# Editing a minibinder against 6-carboxy-5,6,7,8-tetrahydropterin synthase

The target is 6-carboxy-5,6,7,8-tetrahydropterin synthase from Xanthomonadales.

Target sequence: MFTVWKEFRFDAAHQLDAGEGGDPRYRRVHGHSYQVEVWLRGPLNEHGWVVDMGDLARRIARVRDALDHRFLNEVEGLGIPTMENIARFVWEQLGDLPQLHRVAVQRAQNGEGCEYWGPV

Starting minibinder sequence: MKFKLSKKQVIDVILALLDEAEGGISDEEVDELIDKLQDNNVEAEDDDSISKEQAKEIVRELKQ

Modelled complex:
């Protein structure tokens, strides 16, 4: 069994409700840079790879285009734009790859990350 | 300084600022500038985007 991966980055804005209290700073728009890792696992196929990395790159580029330079609150299917929901969104956009193993999302500048291992 | 930007235009400026962060300002400085932008903005109703060049000019003003 082999594990392969590819990374991408995107920059995006989002707004999360900061709770009640009336302070306008709790309703502010924020911006972050995100690092994303997509991991696949399986045996080698007849071509000697787990997946075609060129095909993976094209699939990832489409996912990146859905997120990069967006207001994440308006991205259909994402829900509340947390790292957890971003990881799940990326997983779901790649969900026709049976070897999909792990999606990790980081805001590395904040020392924060989330890993999603797929639905239970 | 004072701005009269809609939420959509504030987002445009934030995204331009994140592009500047790739050019060498720290994450803490980015957060401070995002706060400074919103501290000095009265929200407008205009939902049109501003150009990348207009957003960059606002970023330059924030950094002064």
């Amino acid at each position: 069994m082999f594990t392969v991966w590819k990374e991408f980055r995107f920059d995006a804005a989002h707004q999360l409700d900061a709770g009640e209290g009336g302070d306008p700073r709790y309703r502010r728009v924020h911006g972050h840079s995100y690092q994303v890792e997509v991991w696949l696992r399986g045996p080698l196929n007849e071509h000697g790879w787990v997946v075609d990395m060129g095909d993976l790159a094209r699939r990832i580029a489409r996912v990146r285009d859905a997120l990069d330079h967006r207001f994440l609150n308006e991205v259909e299917g994402l829900g509340i734009p947390t790292m957890e929901n971003i990881a799940r969104f990326v997983w779901e956009q790649l969900g026709d790859l049976p070897q999909l193993h792990r999606v990790a999302v980081q805001r590395a500048q904040n020392g924060e990350g989330c890993e999603y291992w797929g639905p239970v | 300084m004072k701005f009269k930007l809609s939420k959509k235009q504030v987002i445009d400026v934030i995204l331009a600022l994140l592009d500047e962060a790739e050019g060498g300002i720290s994450d803490e400085e980015v957060d401070e500038l995002i706060d400074k932008l919103q501290d000095n903005n009265v929200e407008a109703e205009d939902d049109d985007s501003i150009s990348k060049e207009q957003a960059k000019e606002i970023v330059r003003e924030l950094k002064q």

All structures and binding effects described here are computed predictions, and none has been measured.

## K7N/L18A/D27L/D35Q

K7N/L18A/D27L/D35Q is predicted to impair binding severely. In the starting design, binder Lys7 hydrogen-bonds to target Gln15, and binder Leu18 rests against target Asp11, Gly31 and His32. On the binder's second helix, Asp27 touches target Gln109 and Asp35 forms a salt bridge with target Arg28. The mutant cannot be placed reliably, so lost bulk at position 18 and lost charge at 35 are only plausible causes.

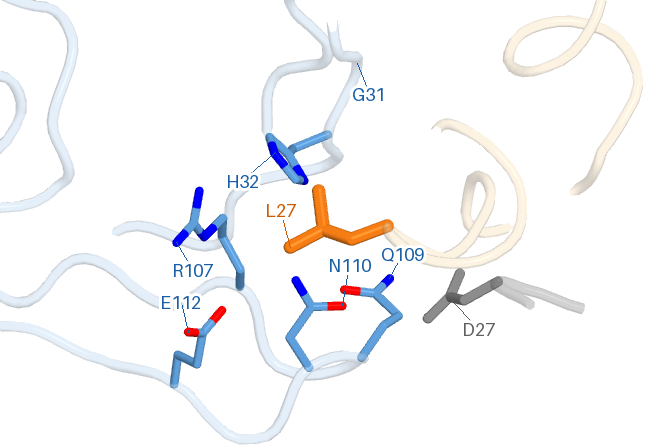
D27L overlaid on the earlier pose, with the old side chain gray, the new one orange and target residues, including Gln109 and Asn110, blue. Throughout, dashed lines are the polar contacts of just the one model drawn; the text goes by what most predictions agree on, which may be fewer bonds.

## D27L/Q38D/D39Y

Predicted affinity is far lower for D27L/Q38D/D39Y than for the starting design. Binder Gln38 originally hydrogen-bonds to the backbone of target Val29, while binder Asp39 pairs with target Arg28. No dependable complex emerges, but aspartate lacks glutamine's reach and amide donor, and tyrosine cannot replace a salt bridge.

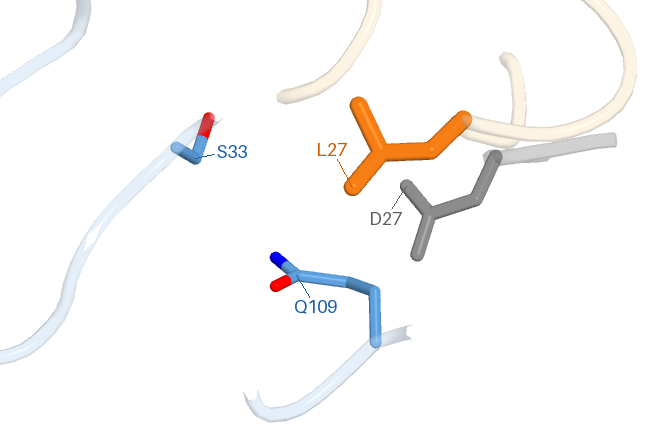
D27L overlaid on the earlier pose, beside target Ser33 and Gln109.

## L18F/E22T/Q38T/D39L

With L18F/E22T/Q38T/D39L, predicted affinity drops sharply. Removing binder Glu22 should ease repulsion from target Asp11. However, the mutant also enlarges binder Leu18 and replaces two side chains that meet target Arg28, which may outweigh that relief. Its placement is too uncertain to tell.

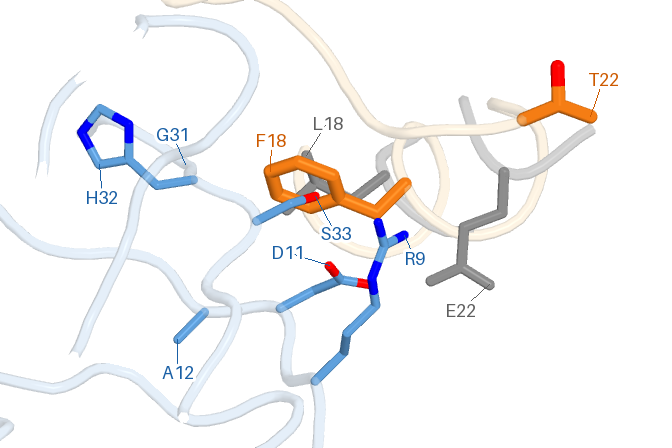
L18F and E22T near target Arg9, Asp11, Gly31 and His32.

## L18V/D35W/Q38L

L18V/D35W/Q38L is predicted to impair binding greatly, leaving no trustworthy bound arrangement. Valine may fall short of target Gly31 and His32, which leucine reaches. Tryptophan and leucine offer hydrophobic surface where binder Asp35 and Gln38 make polar bonds to target Arg28 and Val29.

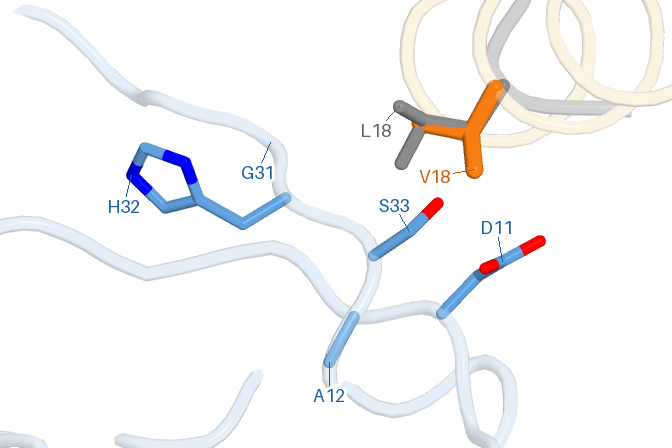
L18V overlaid on the earlier pose, near target Asp11, Gly31 and His32.

## K7V/L18V/E22D/D39E

Predicted affinity is again much lower with K7V/L18V/E22D/D39E. Three edits look conservative, yet each changes a side chain's reach, and binder Asp22 keeps the negative charge that sits near target Asp11. Binder Val7 also cannot inherit lysine's hydrogen bond to target Gln15. Without a reliable complex, the cause stays open.

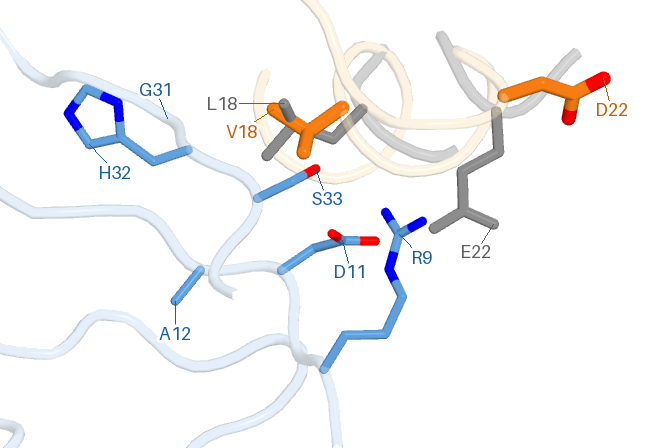
L18V and E22D beside target Arg9, Asp11, Gly31 and His32.

## K7L/L15F/E22H

K7L/L15F/E22H is predicted to improve binding and becomes the best design so far. All three edits lie on the binder's first helix and are carried forward.

Binder Phe15 keeps leucine's contacts with target Ala12 and His69 and extends to target Ala13 and Arg70. Binder His22 turns a like-charge encounter with target Asp11 into a hydrogen bond. Binder Leu7 gives up the bond to target Gln15 but stays against target Phe71. Broader packing and reduced repulsion probably help, although no edit can be credited alone.

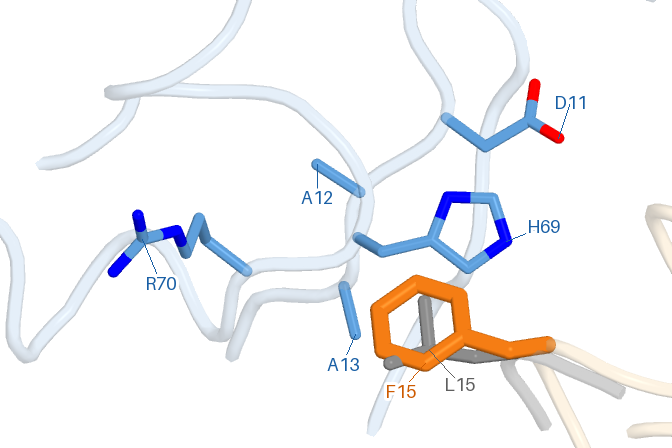
L15F among target Asp11, Ala12, Ala13, His69 and Arg70.

## L18Y/D19S/Q38V

Against the new best design so far, L18Y/D19S/Q38V has far lower predicted affinity. Replacing binder Asp19 removes another negative charge near target Asp11, but also the side chain that bonds to target His69. Tyrosine may crowd the site of binder Leu18, and valine has no amide to bond to target Val29. The mutant's own contacts are unresolved.

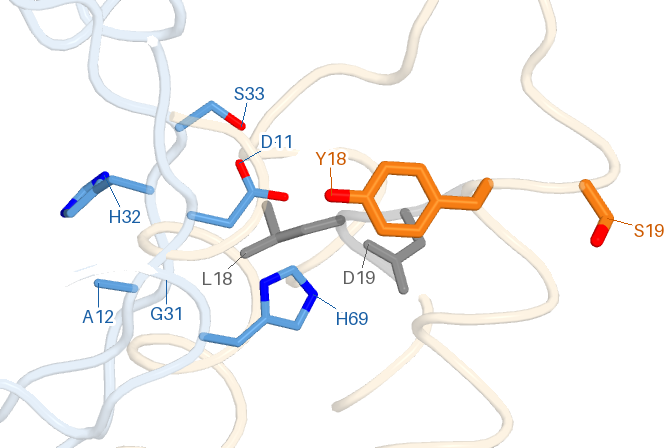
L18Y and D19S overlaid on the earlier pose, near target Asp11, His32 and His69.

## L7K/F15I/I34T

L7K/F15I/I34T is predicted to impair binding. Binder Lys7 recovers its hydrogen bond to target Gln15, but binder Ile15 no longer reaches target Ala13 or Arg70. Binder Thr34 only grazes target Val29, whereas isoleucine also brushes target Gly31. Hydrogen bonds from binder Asp19 and His22 disappear too, so the restored bond apparently cannot cover the losses.

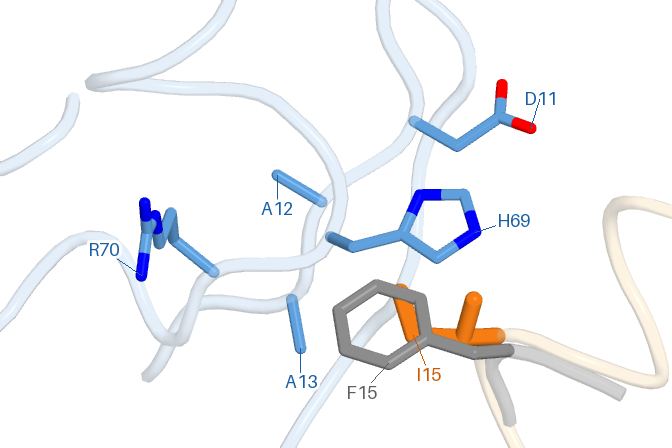
F15I beside target Ala12, Ala13, His69 and Arg70.

## F15Y/L18Q/D27Y/Q38Y

For F15Y/L18Q/D27Y/Q38Y, predicted affinity falls steeply, and the binder has no well-defined position. Its residues 15 and 18 both gain polar groups, which can be costly to bury without hydrogen-bond partners. A tyrosine ring is also unlikely to reproduce the bond from binder Gln38 to target Val29.

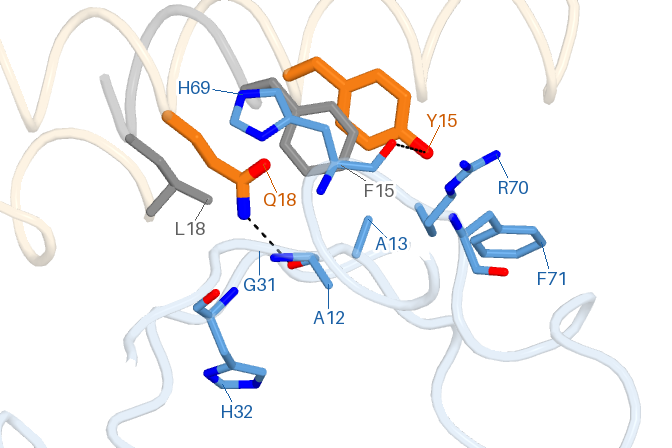
F15Y and L18Q near target Ala12, Gly31, His32 and His69.

## F15Q/Q38K/E43W

F15Q/Q38K/E43W is predicted to impair binding heavily. Glutamine removes the binder ring that spans target Ala12, Ala13, His69 and Arg70, and binder Lys38 would put positive charge beside target Arg28. Binder Glu43 only skims target Arg25, making its replacement a less obvious suspect. No reliable complex is available to check these readings.

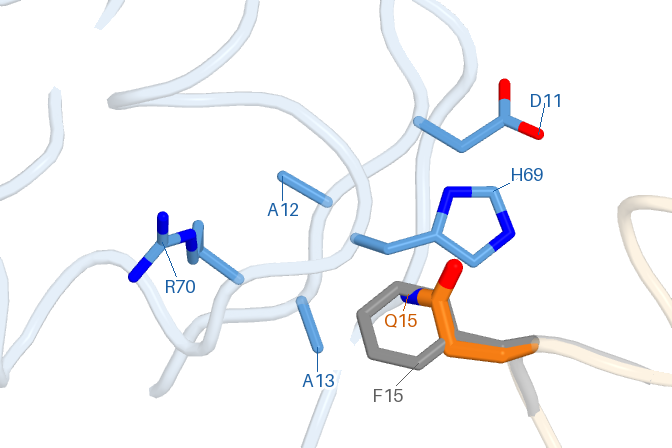
F15Q overlaid on the earlier pose, beside target Ala12, Ala13, His69 and Arg70.

## L18N/H22R/D27Q

Predicted affinity is far lower with L18N/H22R/D27Q. Binder Arg22 forms a salt bridge with target Asp11, and binder Gln27 keeps the contact with target Gln109. Binder Asn18, however, only grazes target Asp11, Gly31 and His32, where leucine sits snugly, and binder Asp19 loses its bond to target His69. Looser packing at 18 is a likely contributor, and the new salt bridge does not rescue the mutant.

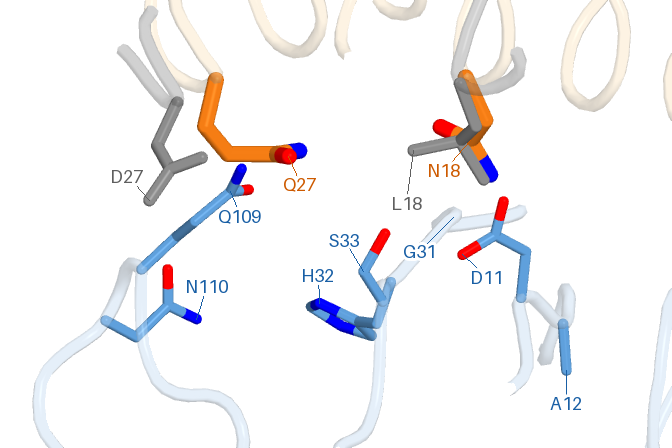
L18N and D27Q near target Asp11, Gly31, His32 and Gln109.

## I14V/D27Q/D39E/E61I

I14V/D27Q/D39E/E61I leaves predicted affinity about unchanged and is not kept. Binder Gln27 hydrogen-bonds to the backbone of target Gly31. Binder Val14 touches target Val29 more lightly than isoleucine does, while binder Val10 gains contact there. Meanwhile, binder Glu39 loses the salt bridge to target Arg28, and binder Asp35 loses its backbone hydrogen bond with that arginine. Binder position 61 has no lasting contact either way. Gains and losses may simply cancel.

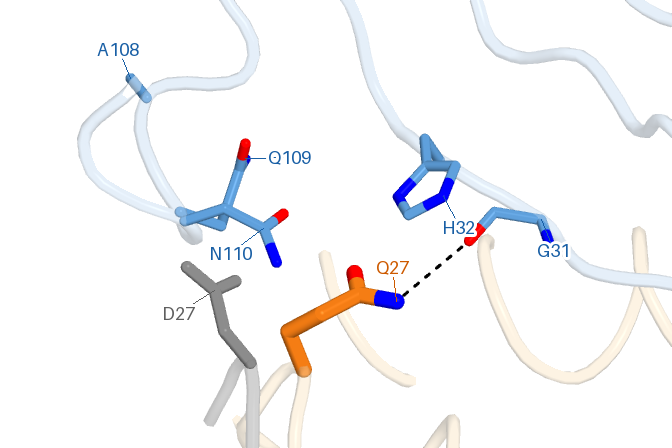
D27Q beside target Gly31, His32 and Gln109.

## F15I/I34T

F15I/I34T lowers predicted affinity. Binder Ile15 again misses target Ala13 and Arg70, and binder Leu7 loses contact with target Phe71. This pair is therefore unfavorable even without L7K. Losing the aromatic ring seems the likelier cause, since binder Ile34 hardly meets the target, though threonine could also unsettle the second helix.

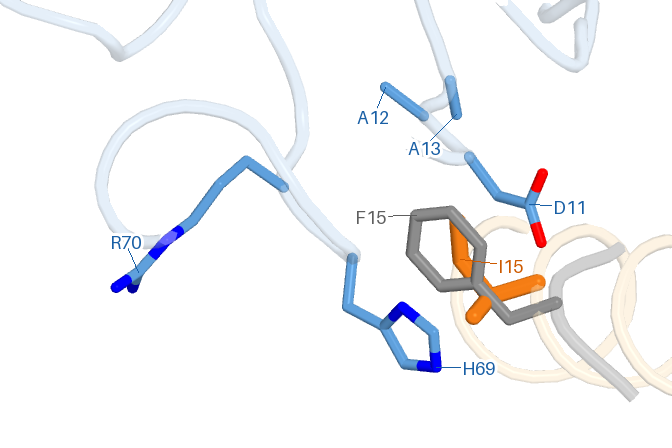
F15I among target Asp11, Ala12, Ala13, His69 and Arg70.

## I14V/D27Q

Predicted affinity is higher with I14V/D27Q, and both edits join the best design so far. Binder Gln27 keeps its contact with target Gln109 and bonds to the backbone of target Gly31, plausibly helped by its longer, neutral side chain. Binder Val14 eases away from target Val29 as binder Val10 settles against it. Binder Asp19 loses its bond to target His69, which thus appears dispensable.

The same pair shows no gain alongside D39E/E61I. Of those two, D39E is the likelier drag because it alters a salt bridge.

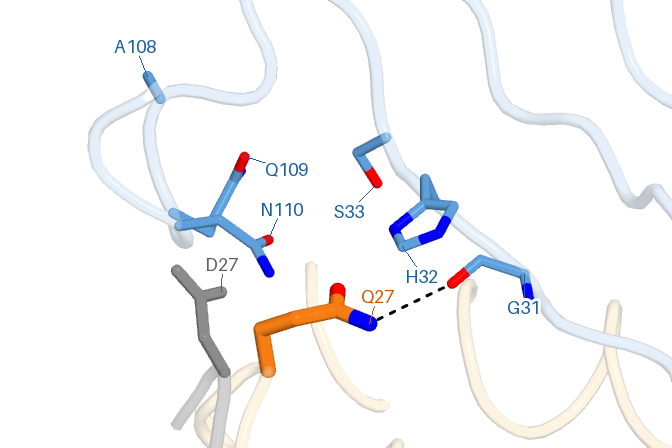
D27Q near target Gly31, His32, Ser33 and Gln109.

## A21G/I25M/D47P/S51T

A21G/I25M/D47P/S51T is predicted to improve binding, and all four edits are carried forward. Binder position 21 lies in the first helix and the others in loops. None makes lasting contact with the target before or after, so the contacts do not explain the gain. An effect on the binder's own shape or flexibility is possible.

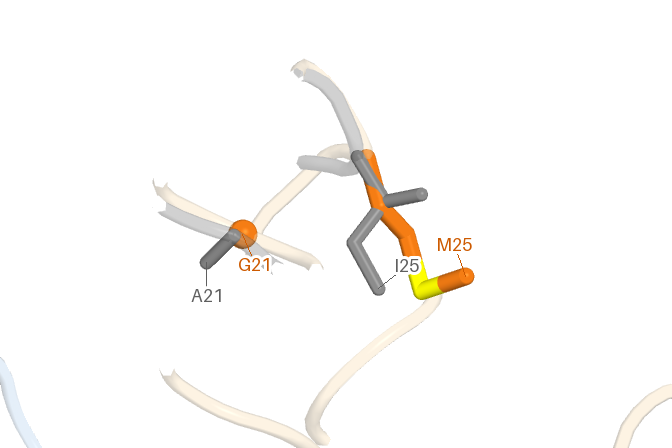
A21G and I25M, with no target residue close enough to be drawn.

## L7I/V10L/F15A/L18R

With L7I/V10L/F15A/L18R, predicted affinity is far below that of the best design so far, and no clear binding mode remains. All four edits alter packing residues on the binder's first helix. Alanine removes the ring lying against target His69 and Arg70. Arginine might pair with target Asp11, but is probably too long and polar for leucine's site.

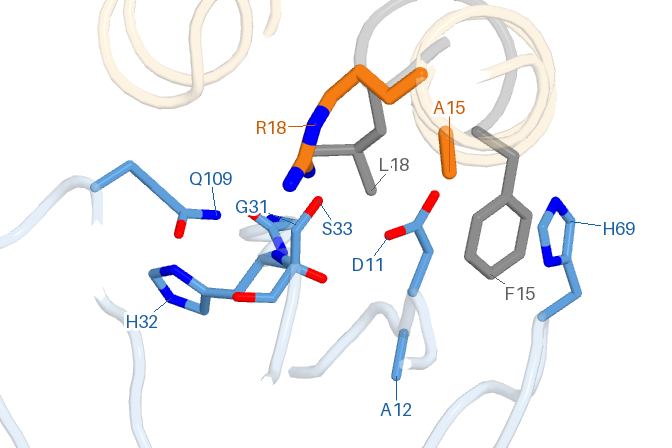
L18R and F15A overlaid on the earlier pose, near target Asp11, His32 and His69.

## F15I/Q38I/D39E

F15I/Q38I/D39E is predicted to impair binding severely. Besides shrinking binder Phe15, it removes the amide that bonds to target Val29 and lengthens an acid paired with target Arg28. The mutant cannot be positioned with confidence, perhaps because both contacting helices are weakened together.

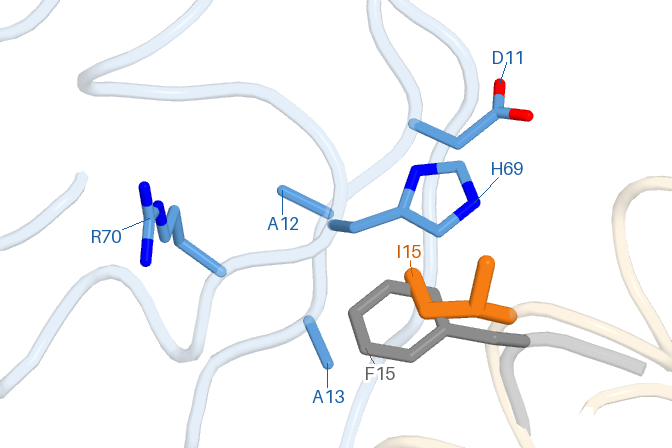
F15I near target Ala12, Ala13, His69 and Arg70.

## Q38E/D39E

Q38E/D39E gives much lower predicted affinity. Binder Glu38 only brushes target Arg28 and Val29 and loses the backbone hydrogen bond, possibly because a carboxylate cannot donate one as an amide can. Binder Glu39 makes no stable contact, and binder Asp35 loses its backbone bond with target Arg28. Extra negative charge near an arginine seems a poor substitute for suitable geometry, and neither edit is kept.

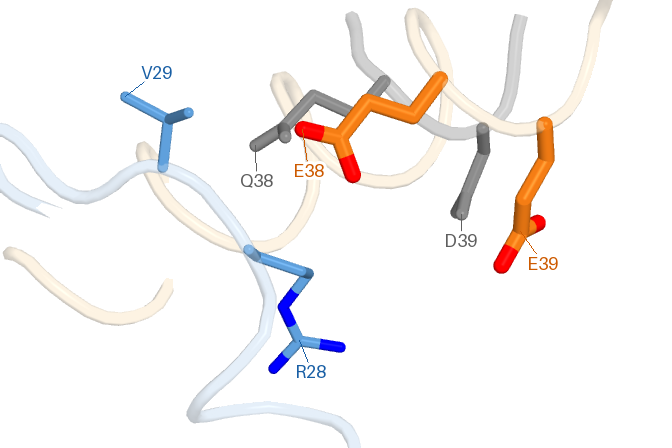
Q38E and D39E beside target Arg28 and Val29.

## The resulting design and what the target favors

The overall best design carries K7L/I14V/L15F/A21G/E22H/I25M/D27Q/D47P/S51T. Its predicted affinity is far higher than that of the starting design, and its interface is modelled with confidence.

Final sequence: MKFKLSLKQVIDVVFALLDEGHGGMSQEEVDELIDKLQDNNVEAEDPDSITKEQAKEIVRELKQ

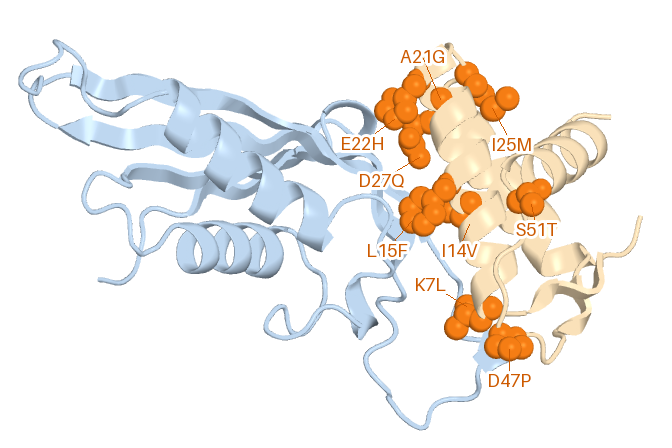
The whole final complex, with the target pale blue, the binder pale orange and side chains that differ from the start as orange spheres.

The predictions favor a hydrophobic face on the binder's first helix. Leu7 and Ile11 meet target Phe71, Val10 meets target Val29, and the ring of Phe15 spreads across target Asp11, Ala12, Ala13, His69 and Arg70. Binder Leu18 fits against target Asp11, Gly31 and His32. Every mutant replacing it fares far worse, though always with other edits present.

Around that face, the predictions favor well-placed polar groups on the binder: histidine at 22 toward target Asp11, glutamine at 27 beside target Gln109, glutamine at 38 for the backbone of target Val29, and aspartates at 35 and 39 for target Arg28. Because the edits come in groups, these preferences remain inferences. They argue against a smaller or more polar residue at 15, an acid at 22, any of the tested replacements for Leu18 or Gln38, and treating glutamate as interchangeable with aspartate at 39.